# Nanobody substitutions at the surface of a MazF family protein

A phenylalanine on a strand of the target, a bacterial MazF family transcriptional regulator, marked the spot where the CDR2 and CDR3 loops of a nanobody met. Every structure here was computed, so each effect on binding should be read as a prediction rather than a measurement.

Target sequence: MSQSPRRGDIWITDTGIRVLIISSTVYNEIPSEPTVIVVPVFDTEPDTGFGVDLGENDWAAPGLIASLRKARLTELRRRIGIQALTDVNNMLFRILATPDR

Starting nanobody: QVQLQESGGGLVQPGGSLRLSCAASGFLFDKDVLSWVRQAPGEGREWVSAIIWKGAHMYYADSVKGRFTIARDNVKNTLYLLMDSLKSDDTAVYYCARAKSILRPDMPDTIWGQGTQVTVSS

In silico complex, binder last:
């Protein structure tokens, strides 16, 4: 592919919704894998308390993590920095790793 | 079963304003995604704006940011699209839609209204 999605990219999809690529760039470059792992990006803070501020009025919603076909990605908008990616990872851990009682 | 009915379309001049309404009958779950989608003649569908029904999760297409506002009234079970500074390329049929996923709003289980025509011409 002439432009492979990279971890930390915010892309616009074919329906206009923005997504943050959270799967590693090495994974994304696997030719036989048609998908990437993403979280949606909203214009406003998620009211769940599990949102992550990515700057520039972009709010990641890690609780809505999903796989998405690479073919649905239409336009790279920007790349976020390492601190914002770390914040997303930490929020995912909070969502997934809280033990049952 | 949710049914959706749009209203408020019409003919306006460039620079004008309109408010679209989408009345929902039936039950909406808190995580349902309510969207405004437009389709001009001979064009594909464009997701204009979306909201998670019980939340502040909002999306706007770049083409409408700063001009359109999505809002809801949970008491009336009604979704709104307030359109300002209308341009000729906003001319389209506007649909209200209920999807179960923000990432895949075009799945077969999405519920669509019948549409309301918006025409912007001088």

Numbering ran sequentially along each chain, not by an antibody scheme. All substitutions were in the binder, and each design was built on and compared with the baseline, the best design up to that point.

## Asp106Pro

Asp106Pro gave a predicted loss. In CDR3, Asp106 had formed a salt bridge with Arg72 on a target helix, and the variant could not be placed reliably. Proline both removes the charge and restricts the backbone, so either effect could have mattered.

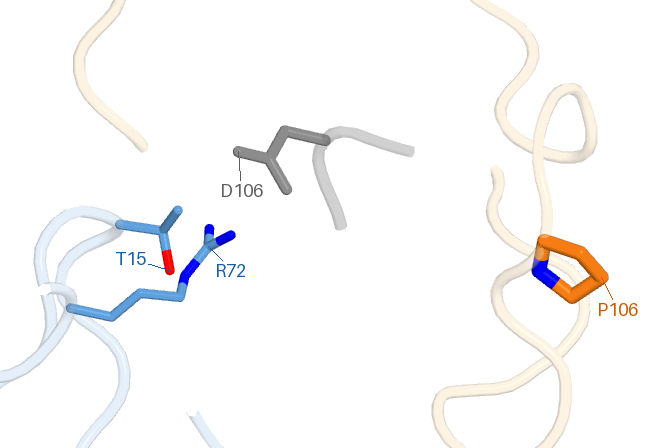
Asp106Pro overlaid on the baseline pose, with the old side chain gray, the new one orange, and target Thr15 and Arg72 blue. Each close-up shows one of several predicted models, with close polar atoms joined by dashes; the text counts only contacts that most of the models share.

## Ala56Asp

A predicted loss followed Ala56Asp. The backbone of this CDR2 alanine had hydrogen-bonded to target Thr44, whereas no dependable complex emerged with aspartate. An acid may have been unwelcome beside a target loop already carrying Glu45 and Asp47.

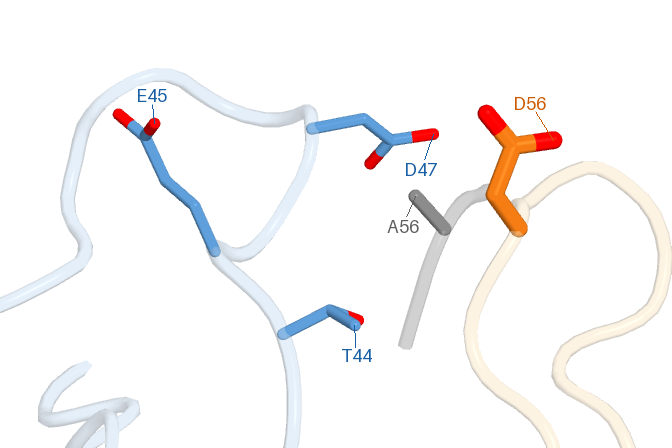
Ala56Asp beside target Thr44, Glu45 and Asp47.

## Leu103Lys + Arg104Ser

Leu103Lys + Arg104Ser produced a predicted loss. In CDR3, Leu103 had rested against target Val38 and Pro40, while Arg104 had hydrogen-bonded to the backbone of target Ser67. The new arrangement was uncertain. Lysine plausibly suited that nonpolar patch poorly, though its effect was not isolated.

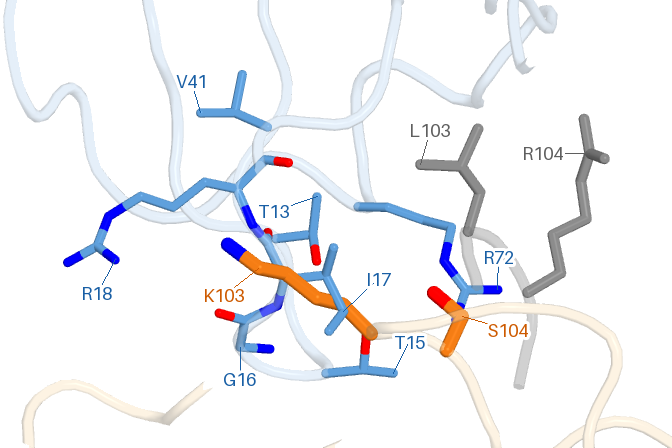
Leu103Lys + Arg104Ser overlaid on the baseline pose near target Thr15, Ile17, Val41 and Arg72.

## His57Ser + Arg104Gly

His57Ser + Arg104Gly led to a predicted loss. His57 in CDR2 had lain against target Phe42 and Pro46, and glycine removed the side chain that had reached target Ser67. The variant had no trustworthy placement, and the two effects could not be separated.

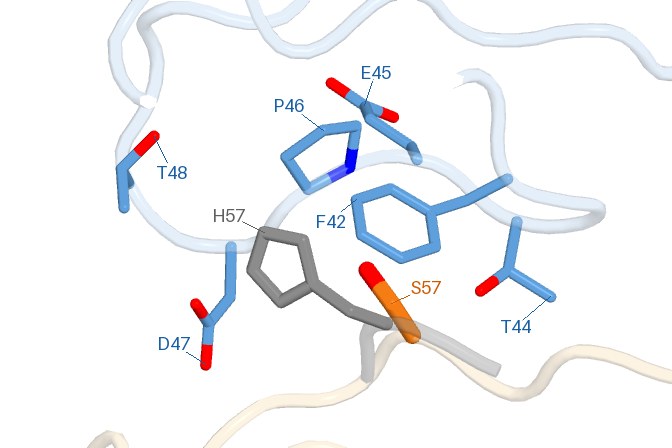
His57Ser overlaid on the baseline pose near target Phe42, Thr44 and Pro46.

## Lys54Arg

Lys54Arg left predicted binding essentially unchanged and was not kept. The CDR2 lysine had only grazed target Asp47, and arginine found no consistent partner, as might be expected at the rim of an interface. Binder Met58 also lost its backbone hydrogen bond with target Asp43, at no evident cost.

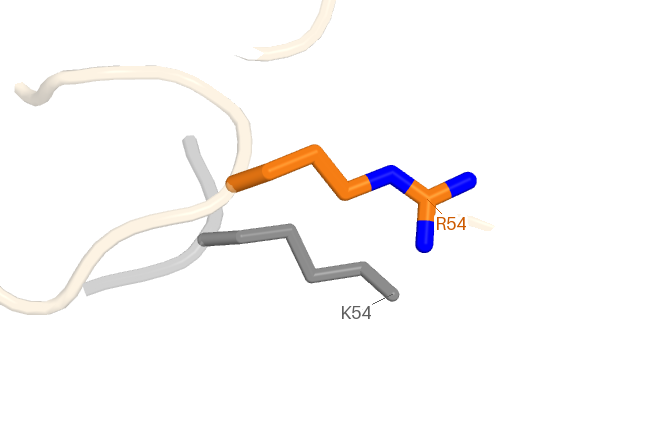
Lys54Arg, with no target residue near enough to draw.

## Arg104Ser

On its own, Arg104Ser caused a predicted loss. Arginine had bonded to the backbone of target Ser67, and the serine variant's position was unresolved. A long hydrogen-bond donor was probably needed to span that gap, which could partly explain both earlier pairs that removed Arg104.

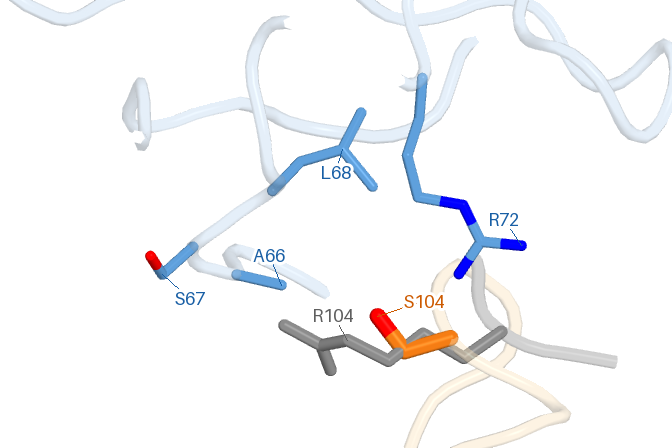
Arg104Ser near target Ala66, Ser67, Leu68 and Arg72.

## Tyr59Phe

Tyr59Phe brought a predicted gain and entered the baseline. The CDR2 ring stayed against target Gly16 and Ile17 but gave up its hydrogen bond to the Gly16 backbone. A hydroxyl must shed water to enter an interface, and this bond may not have repaid that cost.

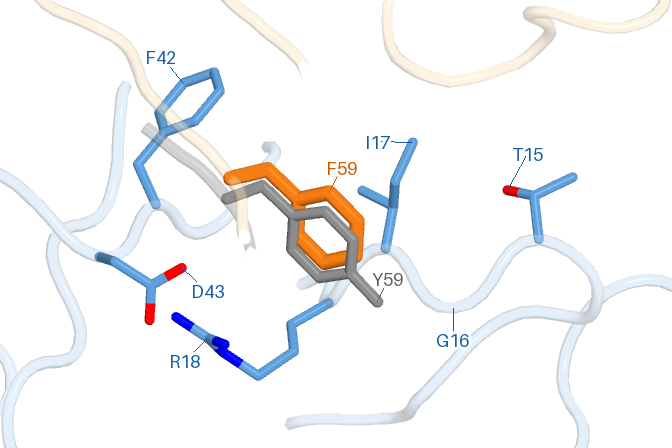
Tyr59Phe beside target Gly16, Ile17 and Arg18.

## Pro105Leu + Asp106Gln

With Pro105Leu + Asp106Gln came a predicted loss. Pro105 had touched target Thr15 and Asp106 had paired with target Arg72, but the new contacts could not be assigned. Glutamine lacks the charge for a salt bridge, and losing proline may also have loosened CDR3.

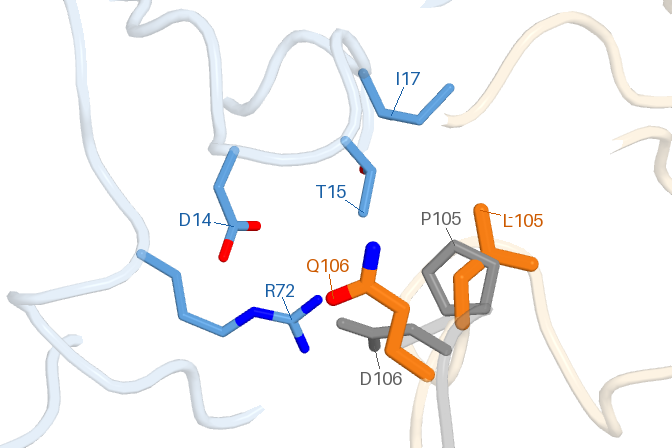
Pro105Leu + Asp106Gln near target Asp14, Thr15, Ile17 and Arg72.

## Ile52Thr + Ala56Val

Ile52Thr + Ala56Val resulted in a large predicted loss. In CDR2, Ile52 had brushed target Phe42 and Leu64, while Ala56 had bonded to target Thr44 and leaned on Asp47. No reliable complex emerged. Added polarity at position 52 or branching at position 56 could have been responsible.

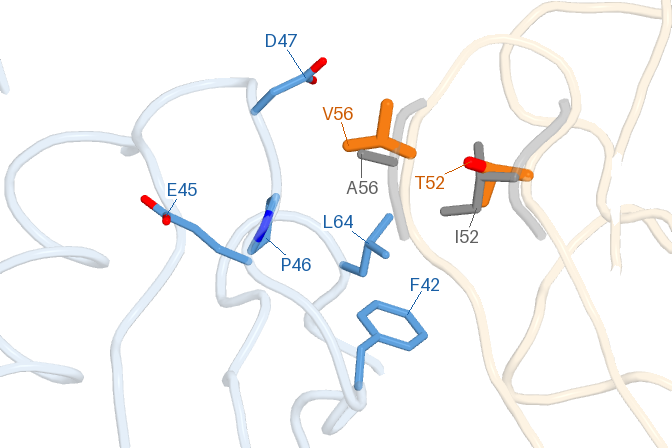
Ile52Thr + Ala56Val near target Phe42, Pro46, Asp47 and Leu64.

## Ile52Leu + Asp106Gly

The predicted loss from Ile52Leu + Asp106Gly was large. Leucine reshaped a side chain in light contact with target Phe42 and Leu64, and glycine removed the partner of target Arg72. The missing charge seemed the likelier cause, but the variant's uncertain placement left that open.

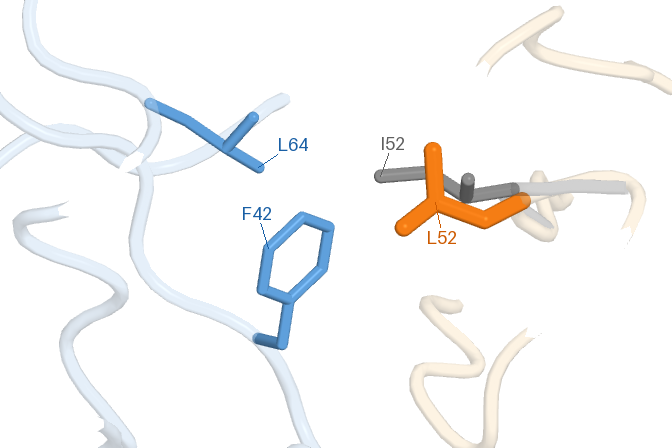
Ile52Leu overlaid on the baseline pose beside target Phe42 and Leu64.

## Gly55His + His57Ala

Gly55His + His57Ala yielded a predicted gain, and both were carried forward. Where Gly55 had scarcely reached target Asp47, His55 made a backbone-to-backbone hydrogen bond with it and lay against target Thr48. Ala57 preserved the contacts with target Phe42 and Pro46. Binder Ile52 now settled onto target Phe42, although Ala56 lost its packing against target Asp47. The smaller residue at position 57 may have let CDR2 fit the target loop more closely, but neither substitution was tested alone.

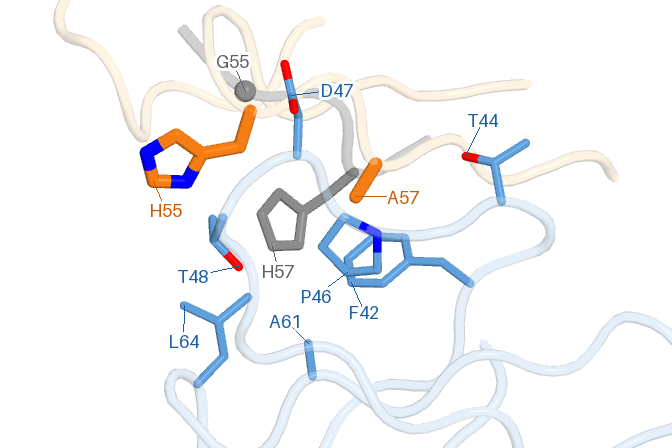
Gly55His + His57Ala near target Phe42, Pro46, Asp47 and Thr48.

## Pro105Glu + Asp106Gly

A large predicted loss accompanied Pro105Glu + Asp106Gly. Glu105 still met target Thr15 and added Ile17, but Gly106 offered nothing in place of the salt bridge. Binder Leu103 left target Val38 and Pro40, its backbone bonding to target Arg72 instead, and Ala56 lost its bond to target Thr44. The disturbance appeared to spread beyond the substituted pair.

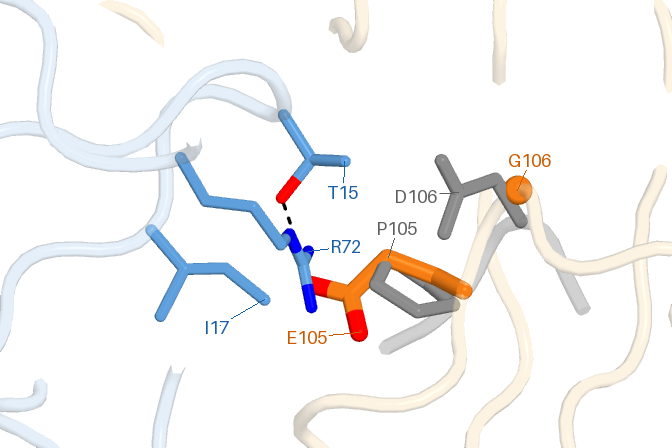
Pro105Glu + Asp106Gly near target Thr15, Ile17 and Arg72.

## Met58Val + Asp106His

Met58Val + Asp106His gave a large predicted loss. Met58 in CDR2 had made backbone hydrogen bonds with target Asp43 and Thr44 and rested on the latter. The variant could not be positioned with confidence. Mostly neutral histidine probably failed to replace aspartate opposite target Arg72, while valine's share remained unknown.

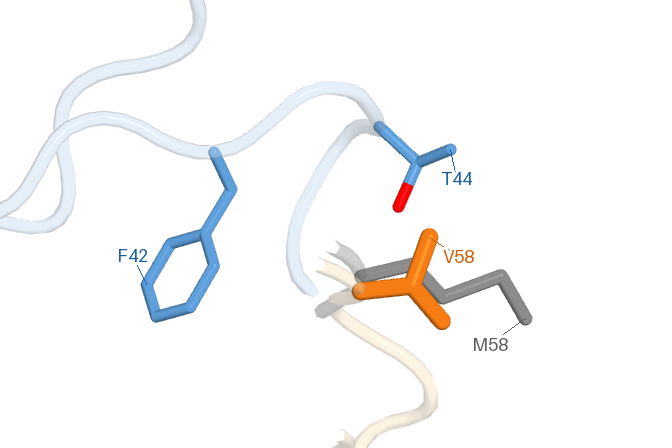
Met58Val beside target Phe42 and Thr44.

## His55Gln + Met58Lys

His55Gln + Met58Lys produced a predicted gain and became the baseline. Gln55 retained the backbone bond with target Asp47 and the contact with Thr48, and Lys58 retained methionine's interactions with target Asp43 and Thr44. Bonds made by the backbone can survive a change of side chain. Binder Ala56 lost its bond to target Thr44, and the contacts did not explain the gain.

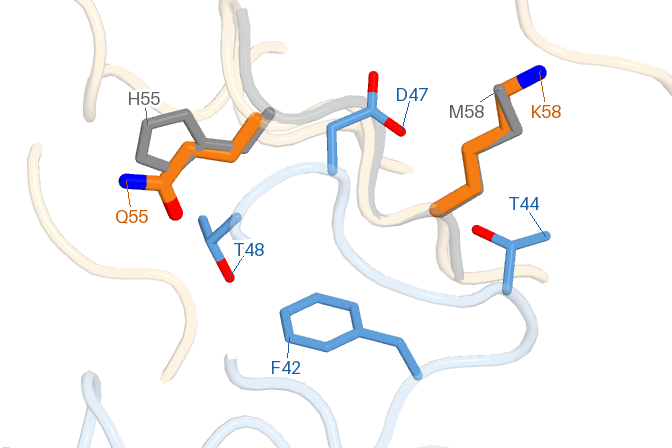
His55Gln + Met58Lys near target Phe42, Thr44, Asp47 and Thr48.

## Phe59Tyr

The reversion Phe59Tyr brought a predicted loss. Phe59 had by then been touching target Gly16, Ile17 and Arg18. Tyrosine recovered the bond to the Gly16 backbone but dropped the Arg18 contact, again suggesting that the hydroxyl cost more than it returned.

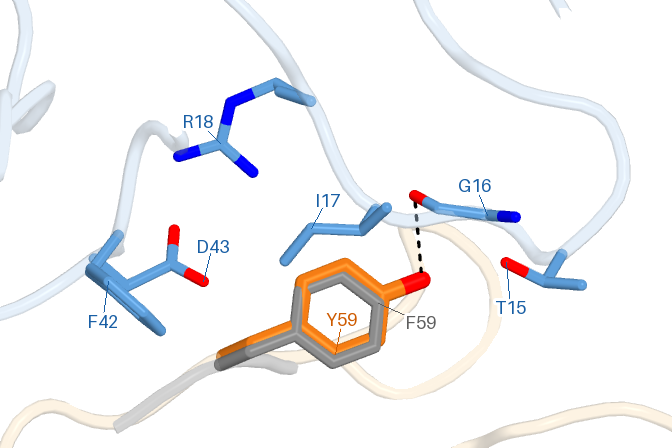
Phe59Tyr beside target Gly16, Ile17 and Arg18.

## Ile52Glu + Asp106Thr

For Ile52Glu + Asp106Thr, the result was a large predicted loss. Glu52 kept the contact with target Phe42 and added Leu64, placing a charge against nonpolar groups. Thr106 had no lasting partner, and binder Leu103 lost target Val38 while its backbone bonded to target Arg72. Both the misplaced acid and the missing salt bridge may have contributed.

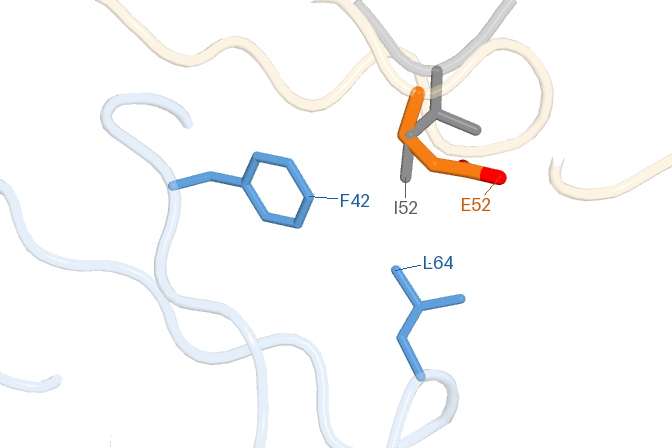
Ile52Glu beside target Phe42 and Leu64.

## Ala56Val + Ala57Leu

Ala56Val + Ala57Leu caused a large predicted loss. Val56 kept target Asp47 and gained a backbone bond to Thr44, while Leu57 still met target Phe42 and Pro46. However, binder Ile52 lost its packing against Phe42, and Gln55 lost target Asp47 and Thr48. The bulkier pair probably held neighboring CDR2 residues away from the surface.

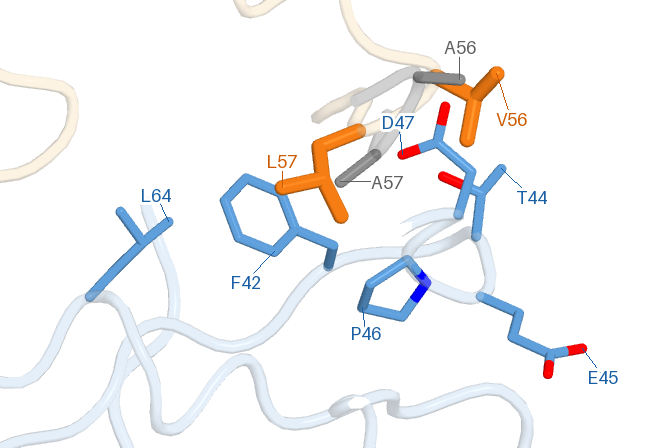
Ala56Val + Ala57Leu near target Phe42, Thr44, Pro46 and Asp47.

## Gln55Glu + Phe59Tyr

Gln55Glu + Phe59Tyr led to a predicted loss. Glu55 preserved the contacts with target Asp47 and Thr48, while Tyr59 again traded target Arg18 for the Gly16 hydrogen bond. Tyrosine alone had been unfavorable, so any repulsion between Glu55 and target Asp47 remained conjecture.

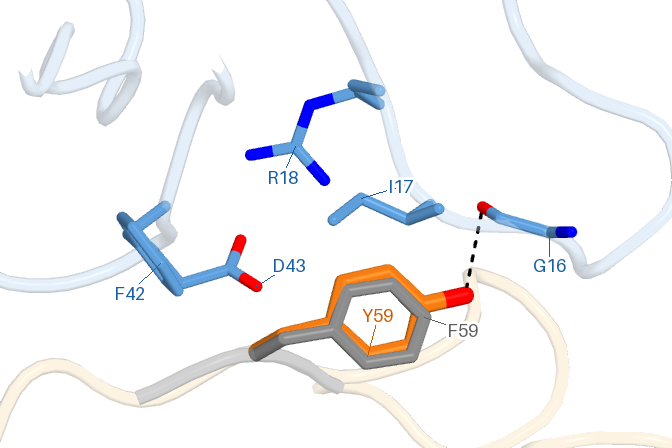
Phe59Tyr near target Gly16, Ile17, Arg18, Phe42 and Asp43.

## Ala57Leu + Phe59Tyr

Combining Ala57Leu + Phe59Tyr gave a predicted loss. Tyr59 made the same trade, and Leu57 stayed against target Phe42 and Pro46. Binder Gln55 again lost target Asp47 and Thr48, a change shared by both Leu57 designs that suggested crowding by leucine.

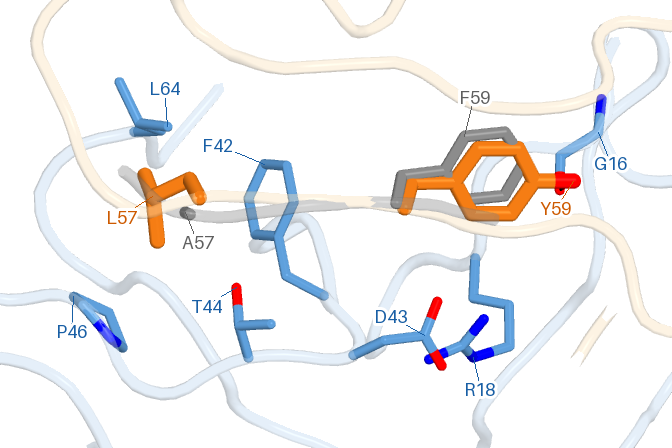
Ala57Leu + Phe59Tyr near target Gly16, Arg18, Phe42 and Pro46.

## Gly55Gln + His57Ala + Met58Lys + Tyr59Phe

The best design overall carried these four CDR2 substitutions. It showed a large predicted gain over the start, with a moderately confident modeled interface.

Final nanobody: QVQLQESGGGLVQPGGSLRLSCAASGFLFDKDVLSWVRQAPGEGREWVSAIIWKQAAKFYADSVKGRFTIARDNVKNTLYLLMDSLKSDDTAVYYCARAKSILRPDMPDTIWGQGTQVTVSS

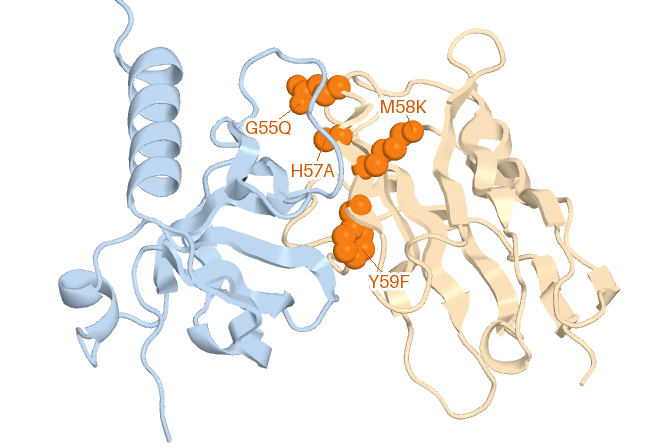
The final complex, with the target pale blue, the binder pale orange and the side chains that differ from the start as orange spheres.

## What the target wanted from a binder

In CDR3, the predictions favored aspartate at position 106 opposite target Arg72 and arginine at 104 reaching the target Ser67 backbone. Nonpolar Ile102, Leu103 and Pro105 covered the target patch formed by Thr15, Ile17, Val38, Pro40 and Phe42.

In CDR2, they favored phenylalanine over tyrosine at 59 and, largely on the evidence of paired substitutions, isoleucine at 52 and small alanines at 56 and 57. Gln55 and Lys58 held the target loop through backbone hydrogen bonds. Framework contacts, including salt bridges from Asp62 to target Arg77 and from Lys65 to target Asp43, were never varied.

The predictions argued against removing the charge at 106, shortening 104 or placing an acid at 56. More tentatively, they disfavored charged side chains at 52 and 103, and added bulk at 56 and 57.